Student: The target is a transmembrane secretion effector from Paenibacillus, possibly just one domain of it. Its sequence is MSRIIFVEYRIDPAQREKYLRLIQAKLASYSNVVLYEGTDQPNVFVEQYMGTTPEDYVTMKRIRLNEESDWDEVTDCIPGGRTKLHIWEFESK

My starting design is a 79-residue minibinder: SLKRMRSKVLETSMRLKRHLKAENAKEIVKIDEKMFEAKSRKELRKLAEEVIAIAKAEGSPKAEANLKELEGLAEELAQ

Predicted complex (target, then binder):
């Protein structure tokens, strides 16, 4: 059984270049992530984490949604902030 | 801040576990759960050192970068 985590949000176009620098630096620490941008939805991004555990999902939700973290600089690029960041866990069938 | 340091330690632990044997990763999960409730830098440092000890004992080469990062965080927590 395998799991993925998706993190999805829209970036303020005015902050796009800043966001790309921040997210690239942040994701460099992960060996299991790919970043996508919507082909028909400019500035809509998906972070897809592969081979994750339920505990990873709990931790990531805490860090991205519920606590002060180094991710706050990324979240500040999202119009509406944290409430517009969506995160889901999916498992293989 | 304690919250920011907790987030750094938990995130580093999350990345570290990917490179460890399942039994050690499960043991670290229990330690991470305590980190959510840590009330001081001293308590958080103690928990980080427990994770470090487990990872060092396994000795996974793939875990080395994350282990080094966690050691740096533990050292920062001591200051």
């Amino acid at each position: 059984m395998s799991r993925i985590i998706f993190v999805e949000y829209r970036i303020d176009p005015a902050q796009r270049e800043k966001y790309l620098r921040l997210i690239q630096a942040k994701l460099a620490s992960y060996s299991n992530v790919v970043l996508y941008e919507g082909t028909d939805q400019p500035n809509v991004f998906v972070e897809q984490y592969m081979g994750t555990t339920p505990e990873d999902y709990v931790t990531m939700k805490r860090i991205r949604l519920n606590e002060e973290s180094d991710w706050d600089e990324v979240t500040d690029c999202i119009p509406g902030g944290r409430t517009k960041l969506h995160i889901w866990e999916f498992e293989s069938k | 801040s304690l919250k920011r340091m907790r987030s750094k330690v938990l995130e580093t632990s999350m990345r570290l576990k990917r490179h460890l044997k399942a039994e050690n990763a499960k043991e670290i999960v229990k330690i991470d759960e305590k980190m959510f409730e840590a009330k001081s830098r001293k308590e958080l440092r103690k928990l980080a050192e427990e994770v470090i000890a487990i990872a060092k004992a396994e000795g996974s080469p793939k875990a080395e970068a994350n282990l080094k990062e966690l050691e740096g965080l533990a050292e920062e927590l001591a200051q």

Where does it sit?

Tutor: On a patch of helices and loops. The target offers an acidic stretch from E67 to D72, the aromatics Y30 and W71 with K26 nearby, and a helix carrying D56, T59, R62 and I63. The binder's first two helices face this site. All structures and outcomes here are computed predictions, not measurements. Each mutant is compared with the parent, the best design so far, and mutations are always in the binder.

Student: Does predicted binding rise after E11Q?

Tutor: No, it falls. E11, in helix 1, forms a salt bridge with target K26 and hydrogen bonds with Y30 and W71. Glutamine keeps those hydrogen bonds and adds one to D70, but loses the bridge and the packing on Y30. The negative charge probably matters.

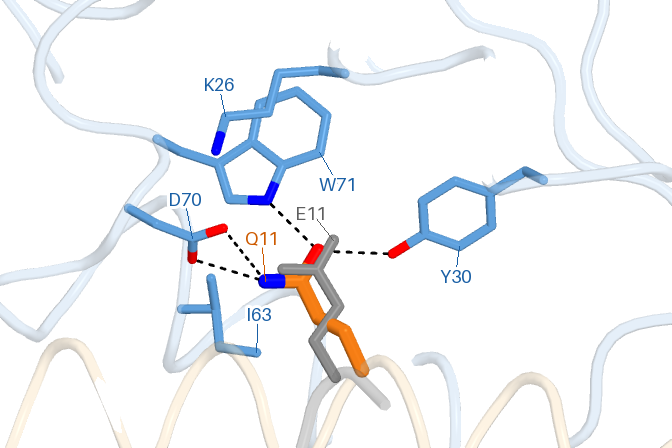
E11Q near target K26, Y30, D70 and W71, with the old side chain gray, the new one orange and target residues blue. The close-ups each come from a single predicted structure, whose polar contacts are dashed; the description keeps to bonds found in a majority of the models.

Student: Would K17R give me a better predicted binder?

Tutor: No, an equivalent one. K17, in helix 1, only grazes target E55, whereas arginine makes a salt bridge with D56. Meanwhile binder R4 loses its bridge to target E68, so gain and loss may cancel. We keep the parent.

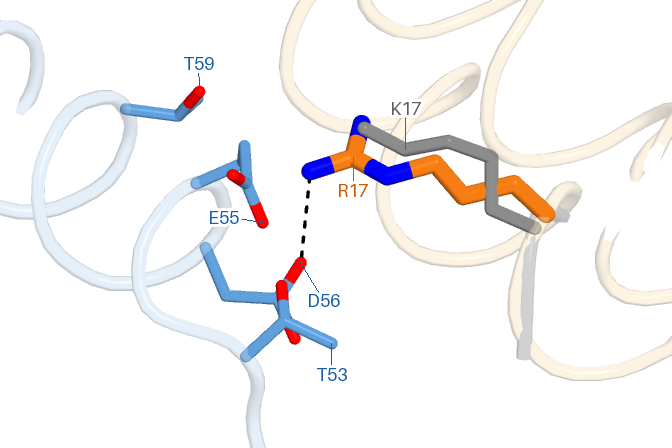
K17R with target E55, D56 and T59.

Student: True or false: with R6H and F36D, the binder is predicted to bind less well than the parent.

Tutor: True, it does less well. In helix 1, histidine replaces R6's like-charge approach to target R62 with a hydrogen bond, but gives up a salt bridge to E67. In helix 2, aspartate pairs with R62 where F36 packed against it and made a backbone hydrogen bond. Losing the ring may be costly, but the two mutations can't be separated.

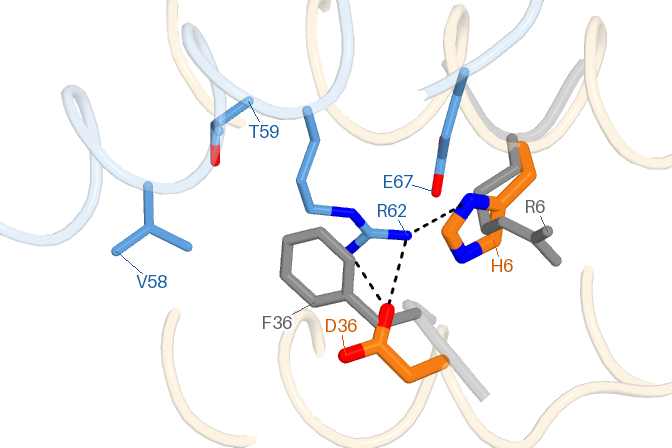
R6H and F36D with target T59, R62 and E67.

Student: Does F36W weaken predicted binding?

Tutor: No, it strengthens it. Phenylalanine touches only target R62, while tryptophan spreads across T59, R62 and E67. The broader ring likely covers enough extra surface to outweigh the lost backbone hydrogen bond. This mutant becomes the parent.

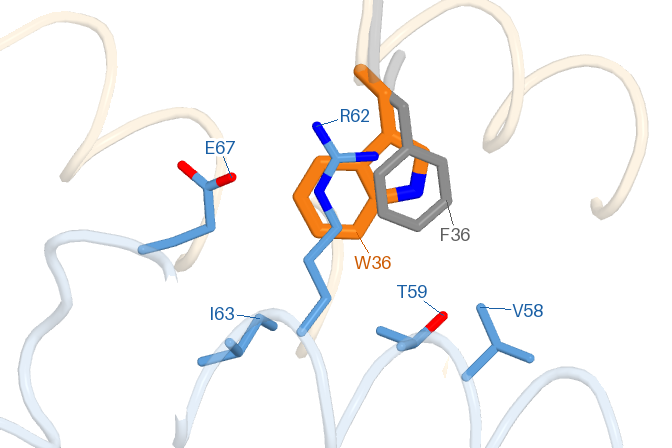
F36W with target T59, R62, I63 and E67.

Student: Can K17H with R18L be regarded as beneficial in the model?

Tutor: No, the pair is highly detrimental. Histidine gains a hydrogen bond to target D56 where K17 had no stable contact. Leucine still rests on target N32, but cannot make R18's hydrogen bond to the G51 backbone. I suspect that loss, though neither mutation appears alone.

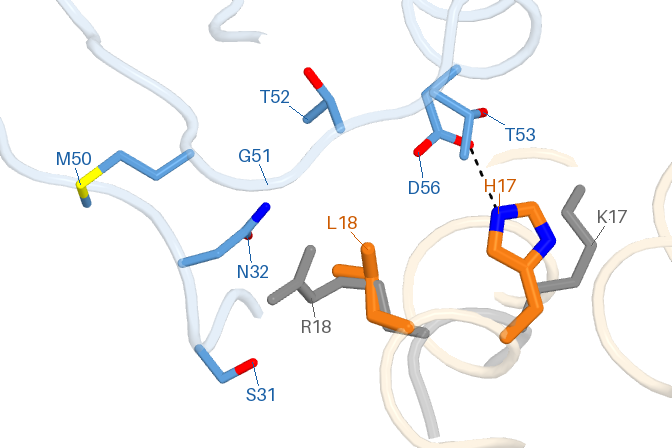
K17H and R18L with target N32, G51 and D56.

Student: Determine whether computed binding rises after S1E and R4Q.

Tutor: No, it falls. S1, at the binder's tip, hydrogen bonds to target E68, which glutamate hardly touches. Q4 still packs on E68 and S69, but lacks R4's salt bridge to D70 and hydrogen bond to the S69 backbone. Binder K8 loses its D70 bridge too. Both mutations make this end more negative, which plausibly suits an acidic loop poorly.

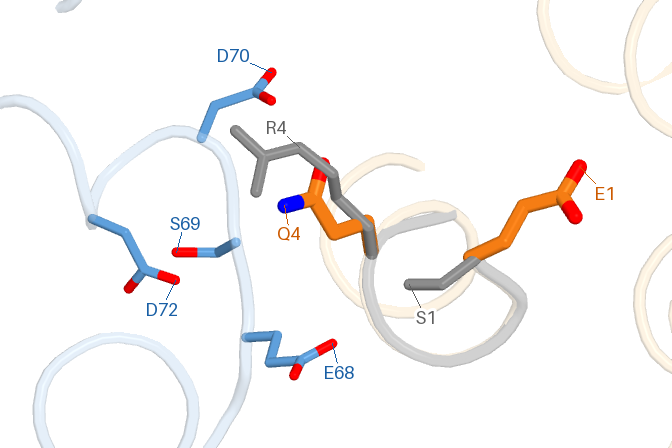
S1E and R4Q with target E68, S69, D70 and D72.

Student: Would ordering E11D get me a better binder, going by the predictions?

Tutor: No, a worse one. Aspartate keeps the charge but is one carbon shorter. Its hydrogen bond to target Y30 survives, while the K26 bridge, the W71 hydrogen bond and the packing on both rings disappear. Taken with E11Q, this suggests the position needs both charge and reach.

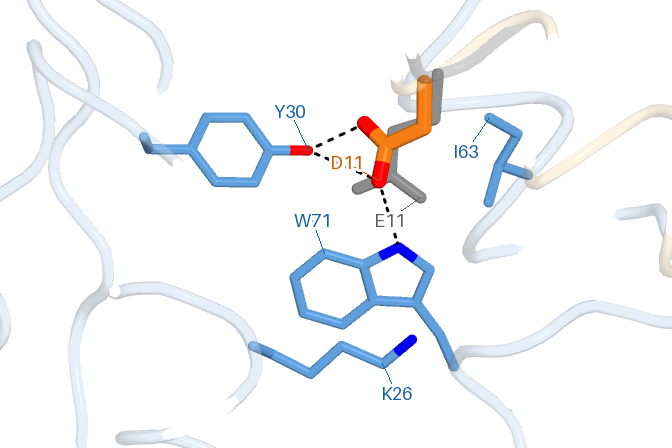
E11D with target K26, Y30 and W71.

Student: True or false: with S7Q, modelled binding falls short of the parent's.

Tutor: True, by a wide margin. S7, in helix 1, sits against target I63 and S69 and hydrogen bonds to the E68 backbone. Glutamine keeps the packing but loses that bond, and binder R6 and W36 both lose contact with target E67. The longer side chain may crowd a snug spot.

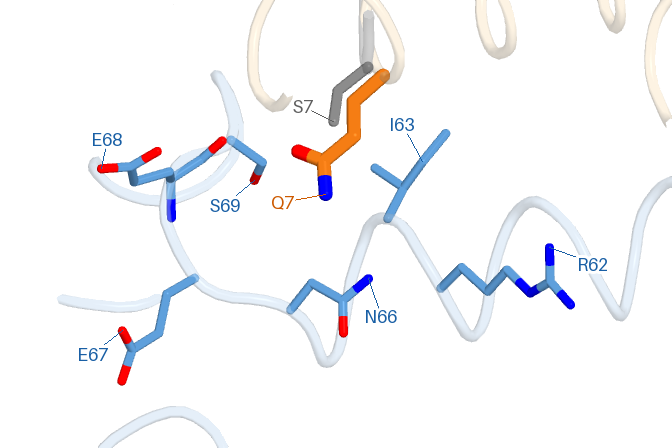
S7Q with target I63, E67, E68 and S69.

Student: Does R15P make this a weaker binder in the model?

Tutor: Yes, much weaker. R15 packs on target S29 and Y30 and hydrogen bonds to the S29 backbone. Proline keeps only the Y30 contact, and binder E11 loses its hold on that tyrosine. Proline has no backbone NH to donate, so it probably disturbs helix 1 as well.

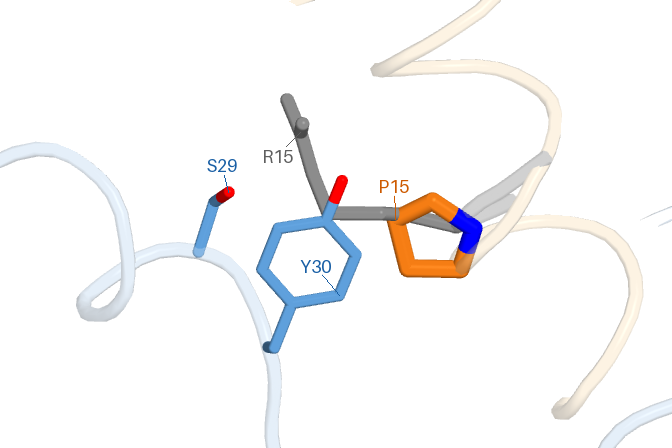
R15P with target S29 and Y30.

Student: Is K68R predicted to help engage the target?

Tutor: No, it is inconsequential. Binder position 68 lies in helix 4, where neither lysine nor arginine makes a lasting target contact. The parent stays.

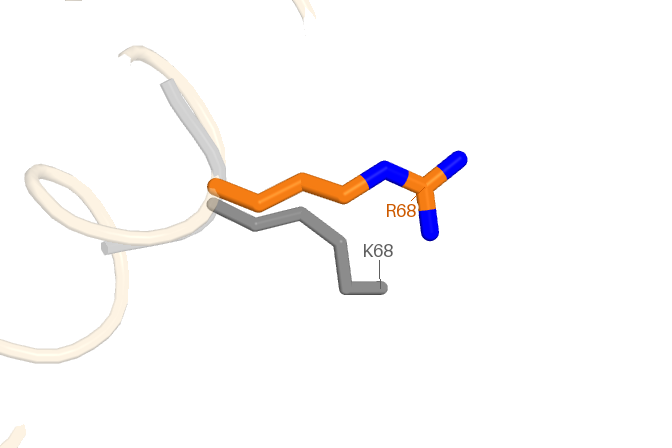
K68R, with no target residue close enough to be drawn.

Student: Does predicted binding rise when E11D is combined with N66E?

Tutor: No, it falls. Aspartate again holds only target Y30, losing K26 and W71. In helix 4, N66 has no regular target contact, and glutamate merely brushes S29. Since E11D also does worse alone, it is the likely cause.

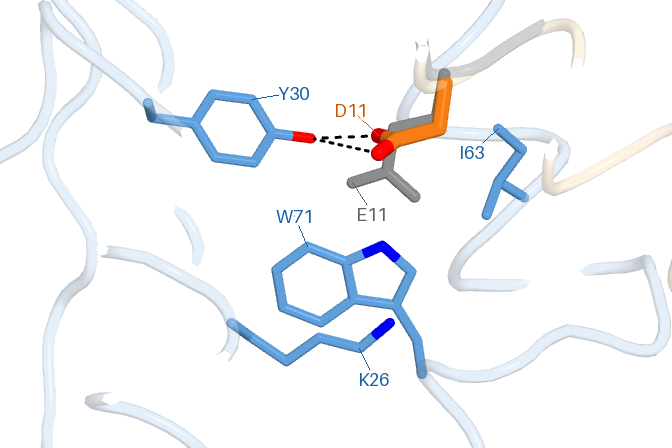
E11D, from the double mutant, with target K26, Y30 and W71.

Student: Should I expect a better binder from V29D?

Tutor: No, an equivalent one. Binder V29, in helix 2, packs on target E55. Aspartate keeps that contact while bringing two negative charges together. The contacts don't explain why this goes unpunished, and we keep valine.

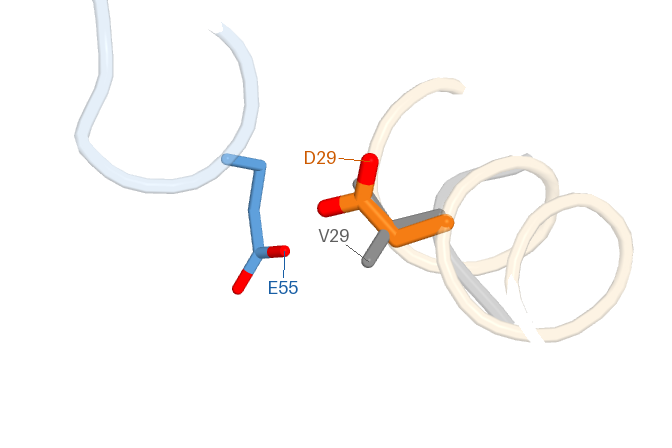
V29D with target E55.

Student: True or false: with W36F and K46E, predicted binding no longer matches the parent's.

Tutor: True, it is weaker. Phenylalanine retreats to target R62 alone, giving up tryptophan's contacts with T59 and E67. Position 46, in helix 3, has no steady target contact either way. K46E could act indirectly, but the result fits the earlier gain from tryptophan.

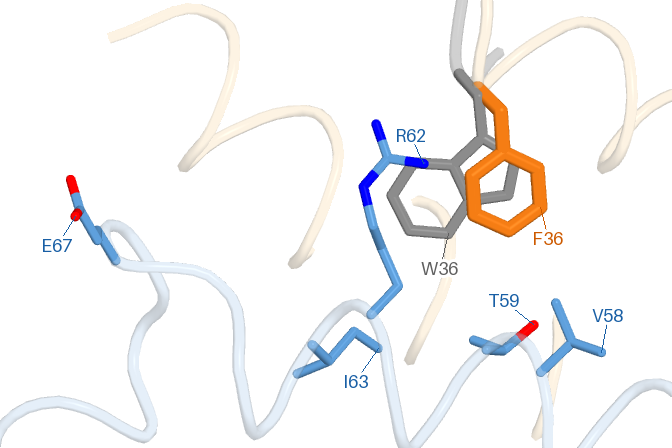
W36F with target T59, R62 and E67.

Student: Does S7G weaken modelled binding?

Tutor: Yes, it does. Glycine scarcely reaches target I63, and loses serine's packing on S69 and hydrogen bond to the E68 backbone. It also tends to loosen helices. Simply making room here is apparently not enough.

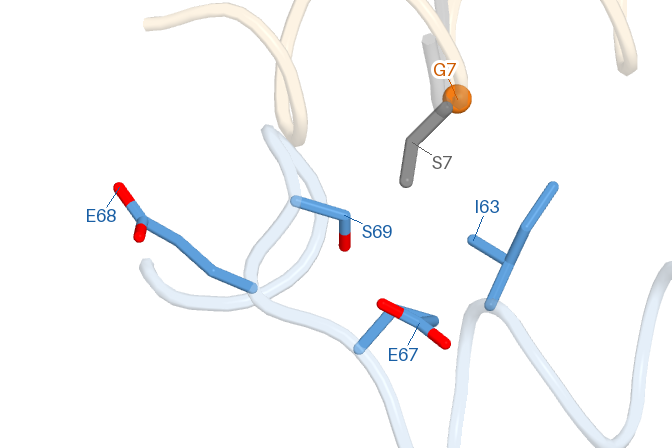
S7G with target I63, E68 and S69.

Student: Can S7T with D32M be regarded as beneficial for predicted binding?

Tutor: Yes, it is beneficial. Threonine keeps serine's contacts, including the bond to the target's E68 backbone, and adds packing on E67. In helix 2, methionine lies against target T59, where binder D32 had no consistent contact. Binder R4 and K17 also gain salt bridges to target E68 and D56, although R6 loses its bridge to E67. Either mutation, or both, could be responsible. This mutant is the new parent.

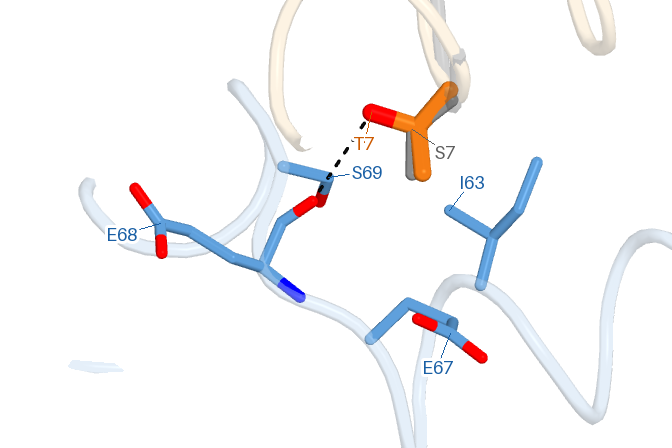
S7T with target I63, E67, E68 and S69.

Student: Determine whether computed binding rises after T7R.

Tutor: No, it falls sharply. Arginine still touches target I63 and S69, but loses the E67 packing and the E68 backbone bond. Binder W36 also loses contact with target I63 and E67. Despite the acidic surroundings, arginine seems too bulky, much as glutamine did.

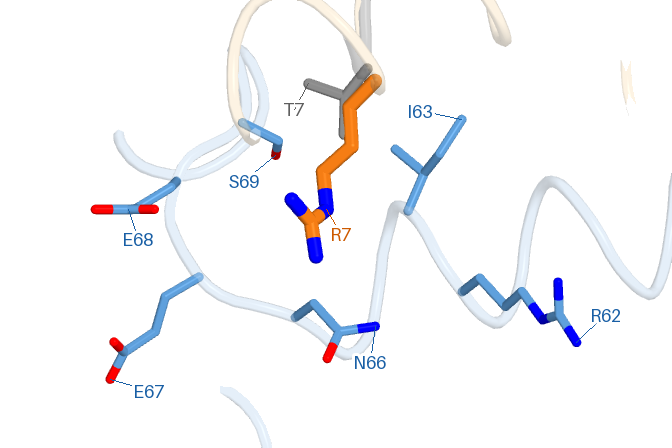
T7R with target I63, E67, E68 and S69.

Student: Would E11P with R18V give me a better predicted binder?

Tutor: No, a far worse one. The model cannot place this mutant confidently, so its contacts are unknown. It gives up E11, which held target K26, Y30 and W71, and R18, which packed on N32 and bonded to the M50 and G51 backbone. Proline may also distort helix 1, but the blame can't be apportioned.

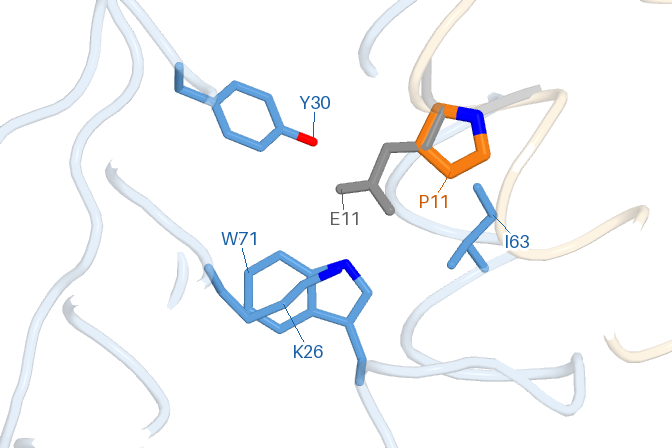
E11P laid onto the parent's pose, with target K26, Y30 and W71.

Student: Which design comes out best overall?

Tutor: The one carrying F36W, S7T and D32M. It is predicted to bind far better than the start, with a confidently modelled interface. Its sequence is SLKRMRTKVLETSMRLKRHLKAENAKEIVKIMEKMWEAKSRKELRKLAEEVIAIAKAEGSPKAEANLKELEGLAEELAQ

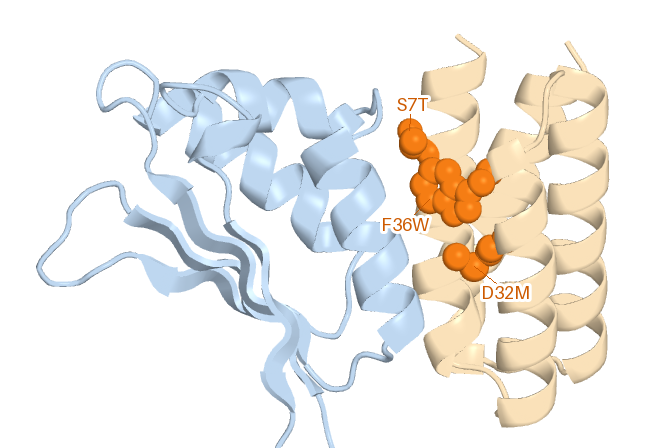
The final complex, with the target pale blue, the binder pale orange and side chains that differ from the start as orange spheres.

Student: So what does this target want from a binder?

Tutor: The predictions favor an intact first helix with glutamate at 11, charged and long enough to reach target K26, Y30 and W71. At 7 they favor a small hydroxyl side chain, serine or threonine, that bonds to the target's E68 backbone. Binder R4 and K8 complement the acidic loop, R15 and R18 grip target backbone, and M14 packs among target Y30, T59 and M60. The cases for R4 and R18 rest on double mutants, and K8 and M14 are never varied.

On helix 2, they favor tryptophan at 36 over the target's T59, R62, I63 and E67, perhaps helped by methionine at 32. The single swaps at binder 17, 29 and 68 make little difference. What they disfavor is a long side chain or glycine at 7, a shorter or neutral one at 11, a smaller one at 36, and proline within the first helix.